Student: What stands out in the binding site of this Hymenobacter STAS/SEC14 domain-containing protein?

Tutor: A methionine on a helix, which the starting nanobody meets with both CDR1 and its framework. All structures and binding effects here are computed rather than measured.

Student: The target sequence is: MPFSSPSETLYFSNAALQLTHDPAGGYLRLRWTPKGGTEAELRAAYQQVQQAMQHFRTGRTMSIHQERPLIPVAVQQWLATEWIPGSVRLAGYSHCAIVESHNPMARLASQGVALSAPASLAFRHFPTEADADAWLRA

The nanobody starts as: QVQLVEYGGGSVQAGGYLRLSCVASGSTSSINVMGWYRQAPGKERELVASINIFGITYYADSVKGRFTISRDNAKNTVYLQMNSLKPEDTAVYYCAASLSGRYPTDYWGQGTQVTVSS

This is the structural model for those sequences.
């Protein structure tokens, strides 16, 4: 079921990502595009996510991977070793709800990042946005 | 462009074993995940096992403990060791690869028949 919030606001957009804030749910929505982006566009998008966590004072994210291209290995390594630890430390990153890719092979591609996440970051996968929303609101 | 060629299919008795291999050629540097699907007559194609570039694996419940996927990144080859085969494993087995940076791009082999007789 498609999901949206009437008070949701656009914070950032580039070729790879539409980033919105859902004030009713208290979380950021990361809607990754099927076209994807360059490594530079992906890194810029993730830095904007960290900035948005600071701006809105929320460490809760919904990352929507239903049509997301596989993330390049270099970006996955950077996420695991730099971006996630930095976001936990600097922005209070606490919850990552993954709305799973439609492609079952793609679902495996990102598991290295999840397995490397610090224990303070709750990482969970969901089949739908509605399921992820329920978890993030609880 | 990526091409996938499967090897190692055949007929065996229940309890036997087979090893499938799949060699990728072409523009292989962007391959992230390789895996095996199977399709039995009258059934939908199902993911059997997959392995990402970091060596993290997935197995369908029906094959856990019996099948082992492995990967040689230098040879762009994925292997499926199939032990303790059952008649229910009879299917056409397809190699698949998913590439970094694009979606929905999966490449498929032509398939290889595996037949397990009771």
């Amino acid at each position: 079921m498609p999901f949206s919030s009437p008070s949701e606001t656009l914070y950032f957009s580039n070729a790879a990502l539409q980033l919105t804030h859902d004030p009713a749910g208290g979380y950021l929505r990361l809607r990754w595009t099927p076209k994807g982006g360059t490594e530079a566009e992906l890194r810029a998008a993730y830095q904007q996510v960290q900035q948005a966590m600071q701006h809105f004072r929320t460490g809760r994210t919904m990352s929507i991977h239903q049509e997301r291209p596989l993330i390049p290995v270099a970006v996955q390594q950077w996420l695991a070793t730099e971006w996630i630890p930095g976001s936990v430390r600097l922005a209070g990153y606490s919850h990552c709800a993954i709305v799973e890719s439609h492609n079952p092979m793609a679902r495996l591609a990102s598991q290295g990042v999840a397995l490397s996440a610090p224990a303070s970051l709750a990482f969970r996968h969901f089949p739908t946005e509605a399921d992820a929303d329920a978890w993030l609101r609880a | 462009q990526v091409q996938l060629v499967e090897y190692g299919g055949g007929s065996v008795q229940a309890g036997g074993y087979l090893r499938l291999s799949c060699v990728a050629s072409g523009s292989t540097s962007s391959i992230n995940v390789m895996g095996w699907y199977r399709q039995a007559p009258g059934k939908e194609r199902e993911l059997v096992a997959s392995i990402n570039i970091f060596g993290i694996t997935y197995y369908a419940d029906s094959v856990k403990g019996r099948f082992t996927i492995s990967r040689d990144n230098a040879k762009n080859t994925v292997y499926l060791q199939m032990n303790s085969l059952k008649p229910e494993d009879t299917a056409v087995y397809y190699c698949a690869a998913s590439l970094s940076g694009r979606y929905p791009t999966d490449y498929w082999g032509q398939g290889t028949q595996v037949t397990v007789s009771s």

Numbering runs sequentially along each chain, not by an antibody scheme. Each design mutates the parent, the best binder so far. Would you rate G101D/Y103L positive, negative or null for affinity?

Tutor: Negative, by prediction. Binder G101 makes a backbone hydrogen bond with target L70, while binder Y103 lies along target E67, R68 and P69 and bonds to the backbone of Q66 and N103. Leucine lacks that ring and hydroxyl, a possible cause, but the design cannot be placed reliably.

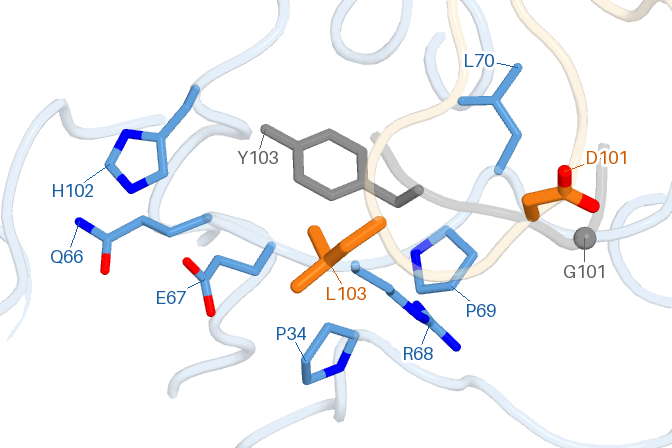
G101D/Y103L overlaid on the parent's pose near target E67 to L70, with old side chains gray, new ones orange and target residues blue. Throughout, dashed lines are the polar contacts of just the one model drawn; some don't hold up in repeat predictions, and the text doesn't count them.

Student: How does I53V/Y58N change affinity?

Tutor: It is predicted to lower it. Binder I53 rests against target V73, and binder Y58 grazes target L108. Smaller replacements may cover these hydrophobic residues less well, though their placement is uncertain.

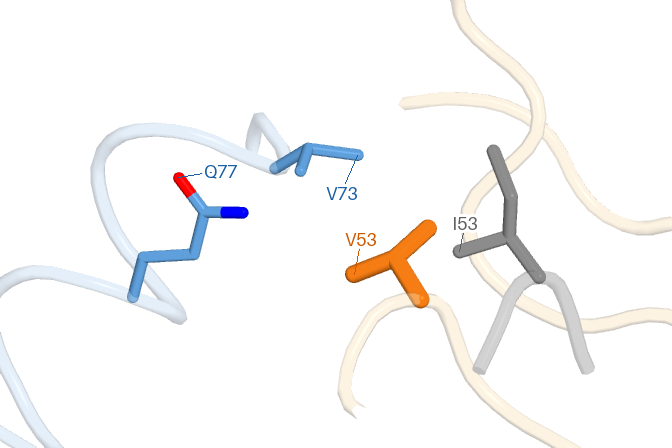
I53V near target V73 and Q77.

Student: Describe the binding consequence of G101L/Y103V in brief.

Tutor: A large predicted decline. No dependable pose emerges, but valine cannot supply the tyrosine's side-chain hydrogen bonds, and leucine may restrict the backbone beside target L70.

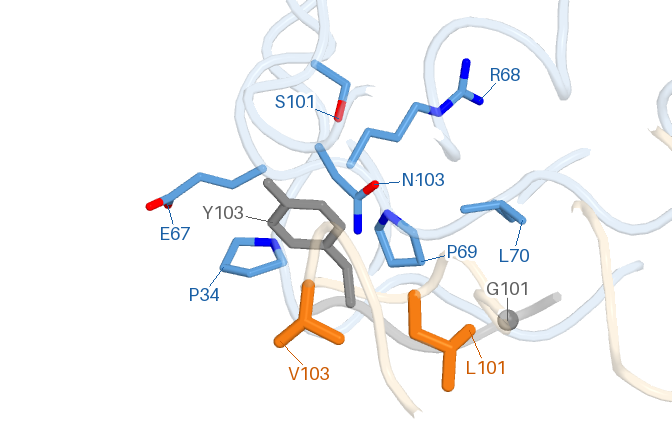
G101L/Y103V overlaid on the parent's pose near target P69, L70 and N103.

Student: Is S100Y/R102V neutral for binding?

Tutor: No, it is modelled as detrimental. Binder S100 and R102 only brush the target loop spanning P69 to P72. With the new arrangement unclear, contacts do not explain the loss.

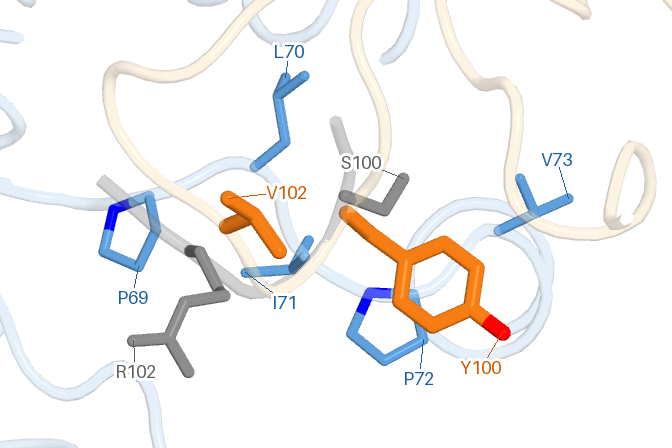
S100Y/R102V beside target P69 to V73.

Student: Characterise the effect of I56Y/Y103I.

Tutor: Very unfavourable: predicted binding suffers greatly. Binder I56 sits against target L108, Q111 and L115, and binder Y103 against the loop. Either patch could be disturbed; the new geometry is unresolved.

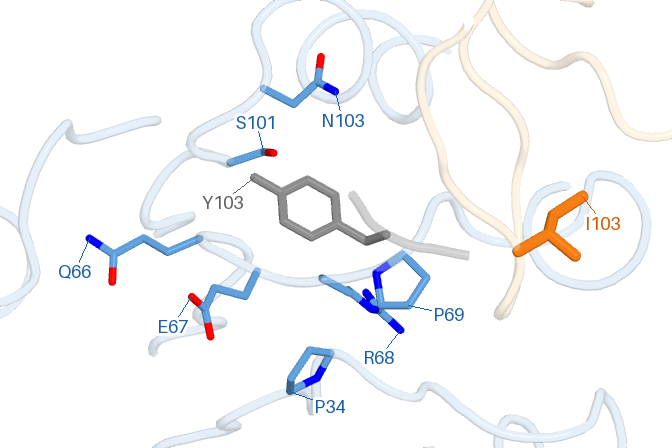
Y103I overlaid on the parent's pose near target Q66 to P69.

Student: How would you rate V33Q/S100M?

Tutor: Strongly negative, as computed. Binder V33 touches target M105 and A109, where polar glutamine may fit poorly. But there is no trustworthy pose, and S100M, by the target loop, could contribute.

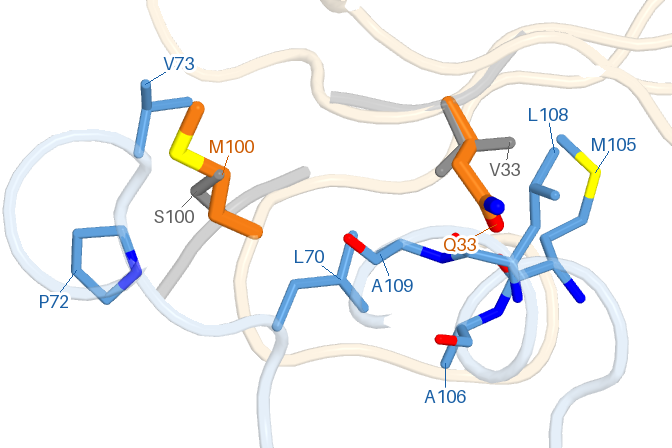
V33Q/S100M overlaid on the parent's pose near target P72, M105 and A109.

Student: What does V33I/T105I do to affinity?

Tutor: It is expected to lower it sharply. Binder T105 has no lasting contact in this parent. Isoleucine at 33 stays hydrophobic, so space by target M105 may be tight, a tentative inference given paired mutations and an uncertain pose.

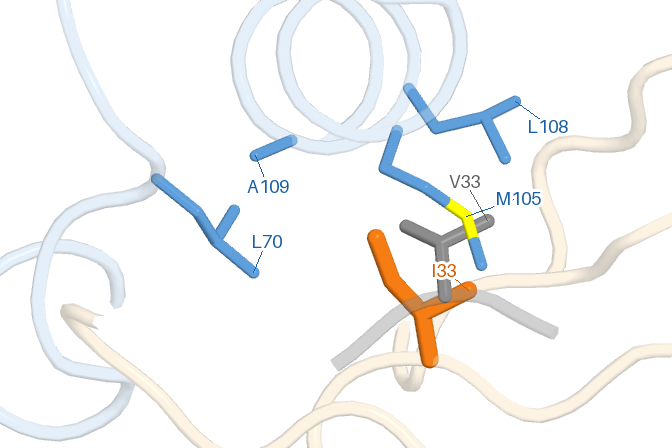
V33I near target M105 and A109.

Student: Sum up the consequence of N32Q/N52S.

Tutor: A large predicted improvement, making this the parent. Binder N32 touches target L70 and A109; Q32 keeps L70, meets V73 and hydrogen-bonds to target Q76 and the I71 backbone. Binder S52 gives up asparagine's bond to the target L108 backbone. Glutamine's longer reach plausibly helps, though neither mutation appears alone.

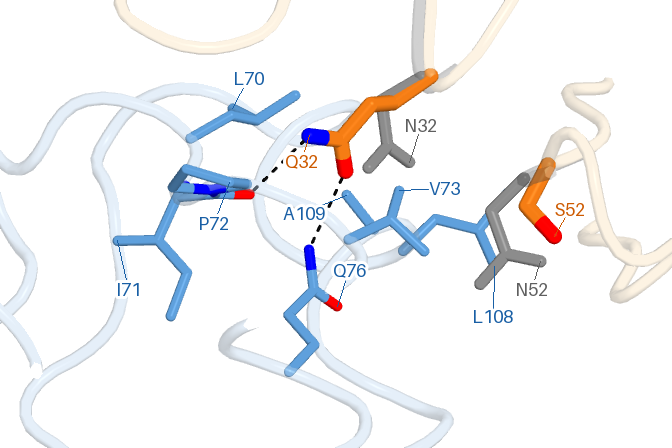
N32Q/N52S with target L70, I71, Q76 and L108.

Student: Is P104D/D106S a neutral change?

Tutor: No, it is predicted to be beneficial, and both mutations carry forward. Both positions lose contact with target N103, including D106's hydrogen bond. However, binder R102 gains a backbone bond to target L70, and binder Y103's backbone bonds to target N103. CDR3 may settle into a better fit.

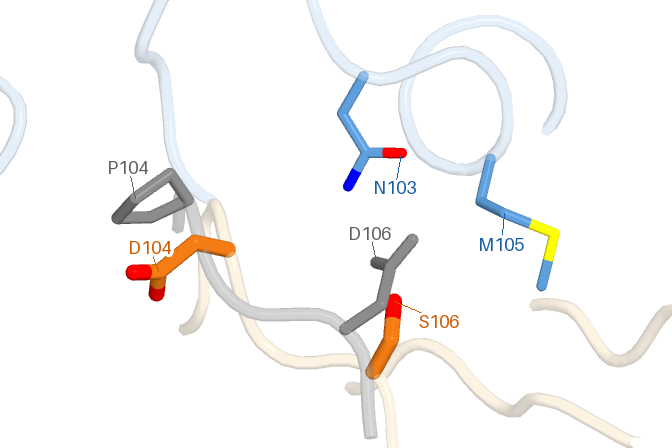
P104D/D106S near target N103 and M105.

Student: How would you characterise I51V/L99S?

Tutor: Very unfavourable for modelled binding. Before and after, binder position 51 only skims target L108, and 99 skims target L70, so the contacts leave this unexplained.

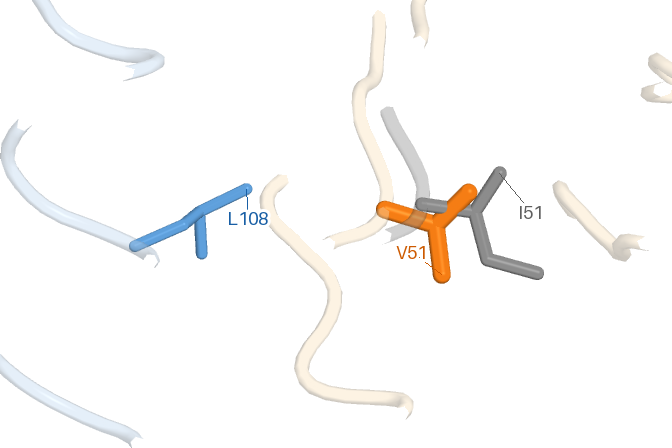
I51V near target L108.

Student: Rate I53F/S98T for affinity.

Tutor: Negative, by prediction. Binder F53 retains the contact with target V73. Binder position 98 shifts from target M105 to L70, while binder A96 picks up M105. These exchanges reveal no clear cause.

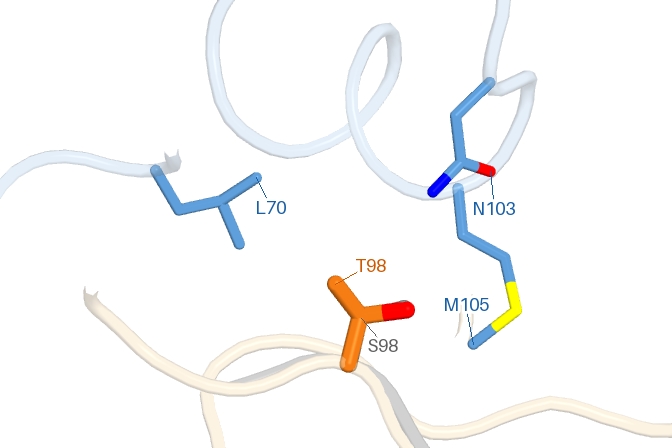
S98T with target L70, N103 and M105.

Student: How does S52N/Y103R change affinity?

Tutor: Predicted affinity falls. Binder N52 regains its bond to target L108, and binder R103 forms a salt bridge with target E67. But tyrosine's bond to target Q66 and much of its packing disappear, and binder F54 leaves target V73. The charge pair apparently cannot compensate.

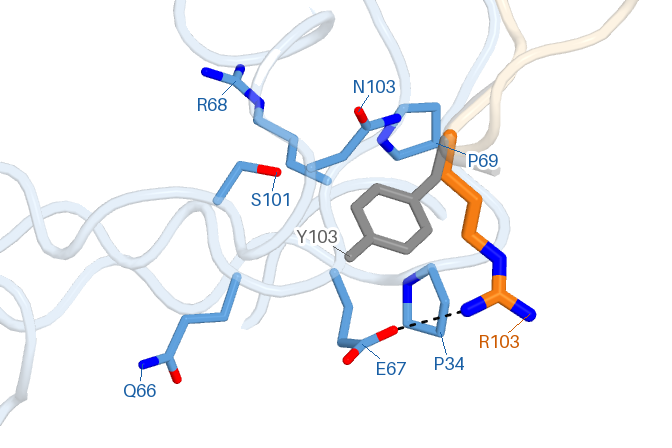
Y103R with target P34, Q66, E67 and P69.

Student: Describe S98L/S100Q.

Tutor: Improvement, as modelled, so this becomes the parent. Where binder S98 meets only target M105, L98 spans L70, M105 and A106. Binder Q100 rests on target P72, which serine only grazes, although binder Q32 loses target V73. Fuller hydrophobic packing between loop and helix may explain the pair's gain.

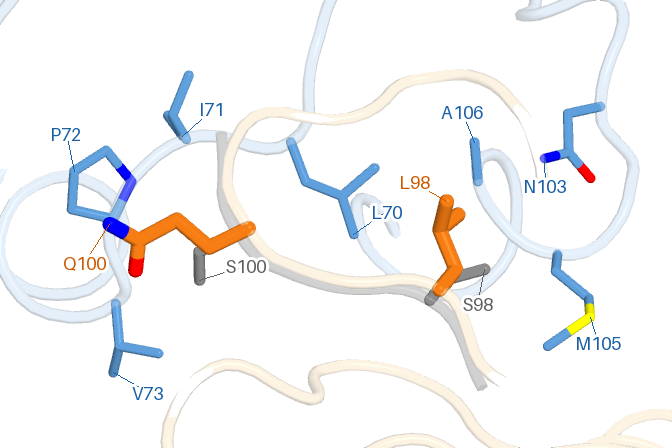
S98L/S100Q with target L70, P72, M105 and A106.

Student: Is S52L/G101R neutral?

Tutor: No, it is computed to be highly detrimental. Binder L52 adds target A109 to its L108 contact, and binder R101 keeps the backbone bond. Yet binder V33 loses target A109, binder I56 loses target Q111, and binder Y103 trades target P34 for Q66 and N103. Added bulk may displace neighbours.

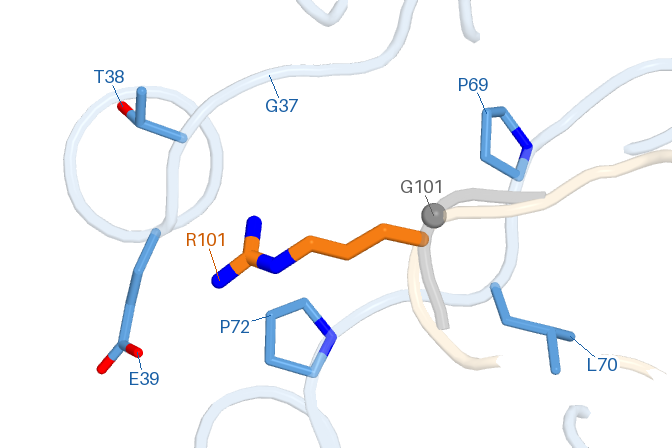
G101R near target E39, P69 and L70.

Student: Characterise S50M/L99Y.

Tutor: Unfavourable: predicted binding suffers. Binder M50 presses against target P104, M105 and L108, where serine hardly reaches, but binder L47 loses M105, perhaps through crowding. Binder position 99 still only brushes target L70.

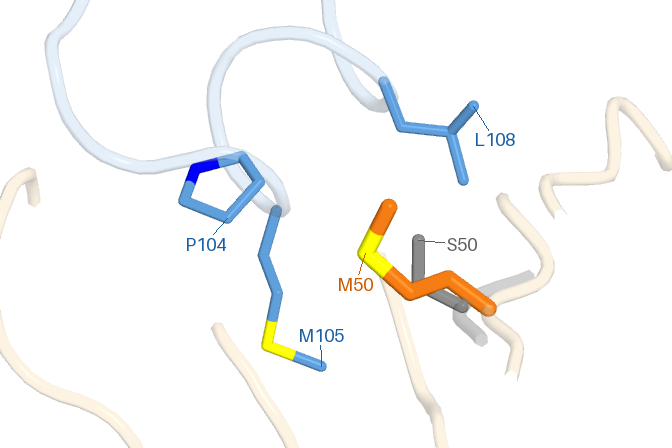
S50M with target P104, M105 and L108.

Student: Positive, negative or null for G101V/T105S?

Tutor: Strongly negative, by prediction. Binder V101 preserves the backbone bond to target L70, but binder S105 loses the bond threonine now makes to target N103, and binder Y103 leaves target P34. Glycine may permit a loop shape that valine resists.

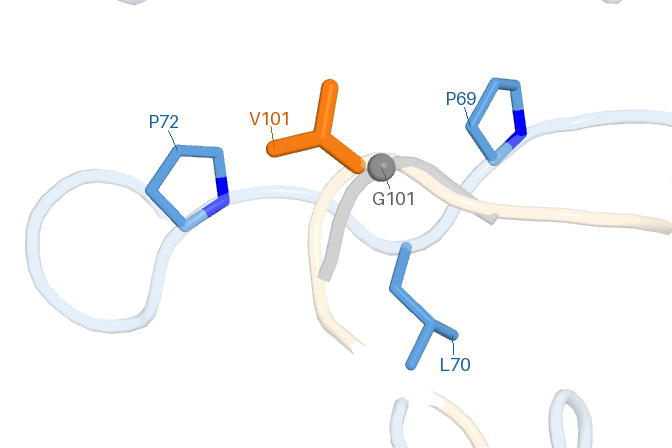
G101V beside target P69, L70 and P72.

Student: How does A96L/L99S affect affinity?

Tutor: Expected affinity drops steeply. Binder A96 already touches target M105, so leucine may be too large, though no reliable pose shows this. L99S, at a position grazing target L70, also features in an earlier large decline and could matter.

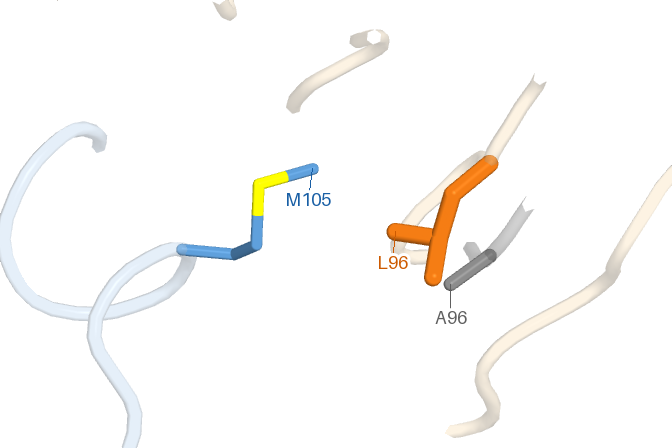
A96L beside target M105.

Student: Briefly, what follows from L98Y/R102L?

Tutor: A large predicted decline. Binder Y98 keeps leucine's partners and adds target N103, binder L102 retains the backbone bond to target L70, and binder Q32 regains target V73. The contacts do not account for the drop.

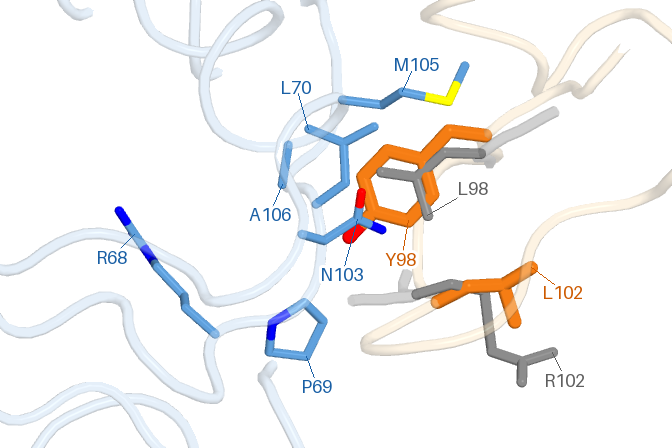
L98Y/R102L with target L70, N103, M105 and A106.

Student: Which design comes out best overall?

Tutor: N32Q/N52S/S98L/S100Q/P104D/D106S, predicted to bind far better than the start: QVQLVEYGGGSVQAGGYLRLSCVASGSTSSIQVMGWYRQAPGKERELVASISIFGITYYADSVKGRFTISRDNAKNTVYLQMNSLKPEDTAVYYCAALLQGRYDTSYWGQGTQVTVSS

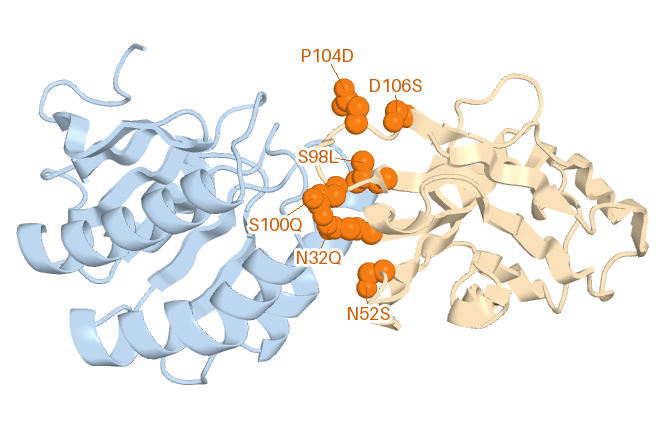
The final complex, with the target pale blue, the binder pale orange and side chains differing from the start as orange spheres.

Student: What does this target want from a binder?

Tutor: The predictions favour fitted hydrophobic packing around target M105, from binder V33, Y37, L47, A96 and L98. Binder I56 covers more of that helix, and F54 covers target V73. Along the target loop, they favour binder Q32 for long-reaching hydrogen bonds, Q100 against target P72, backbone bonds from G101 and R102 to target L70, and an aromatic Y103, with binder T105 bonding to target N103.

They disfavour designs that replace binder G101, Y103 or L99, or enlarge V33, S50, S52 or A96. Since mutations come in pairs, each warning is an inference, but extra contacts alone do not ensure better predicted binding.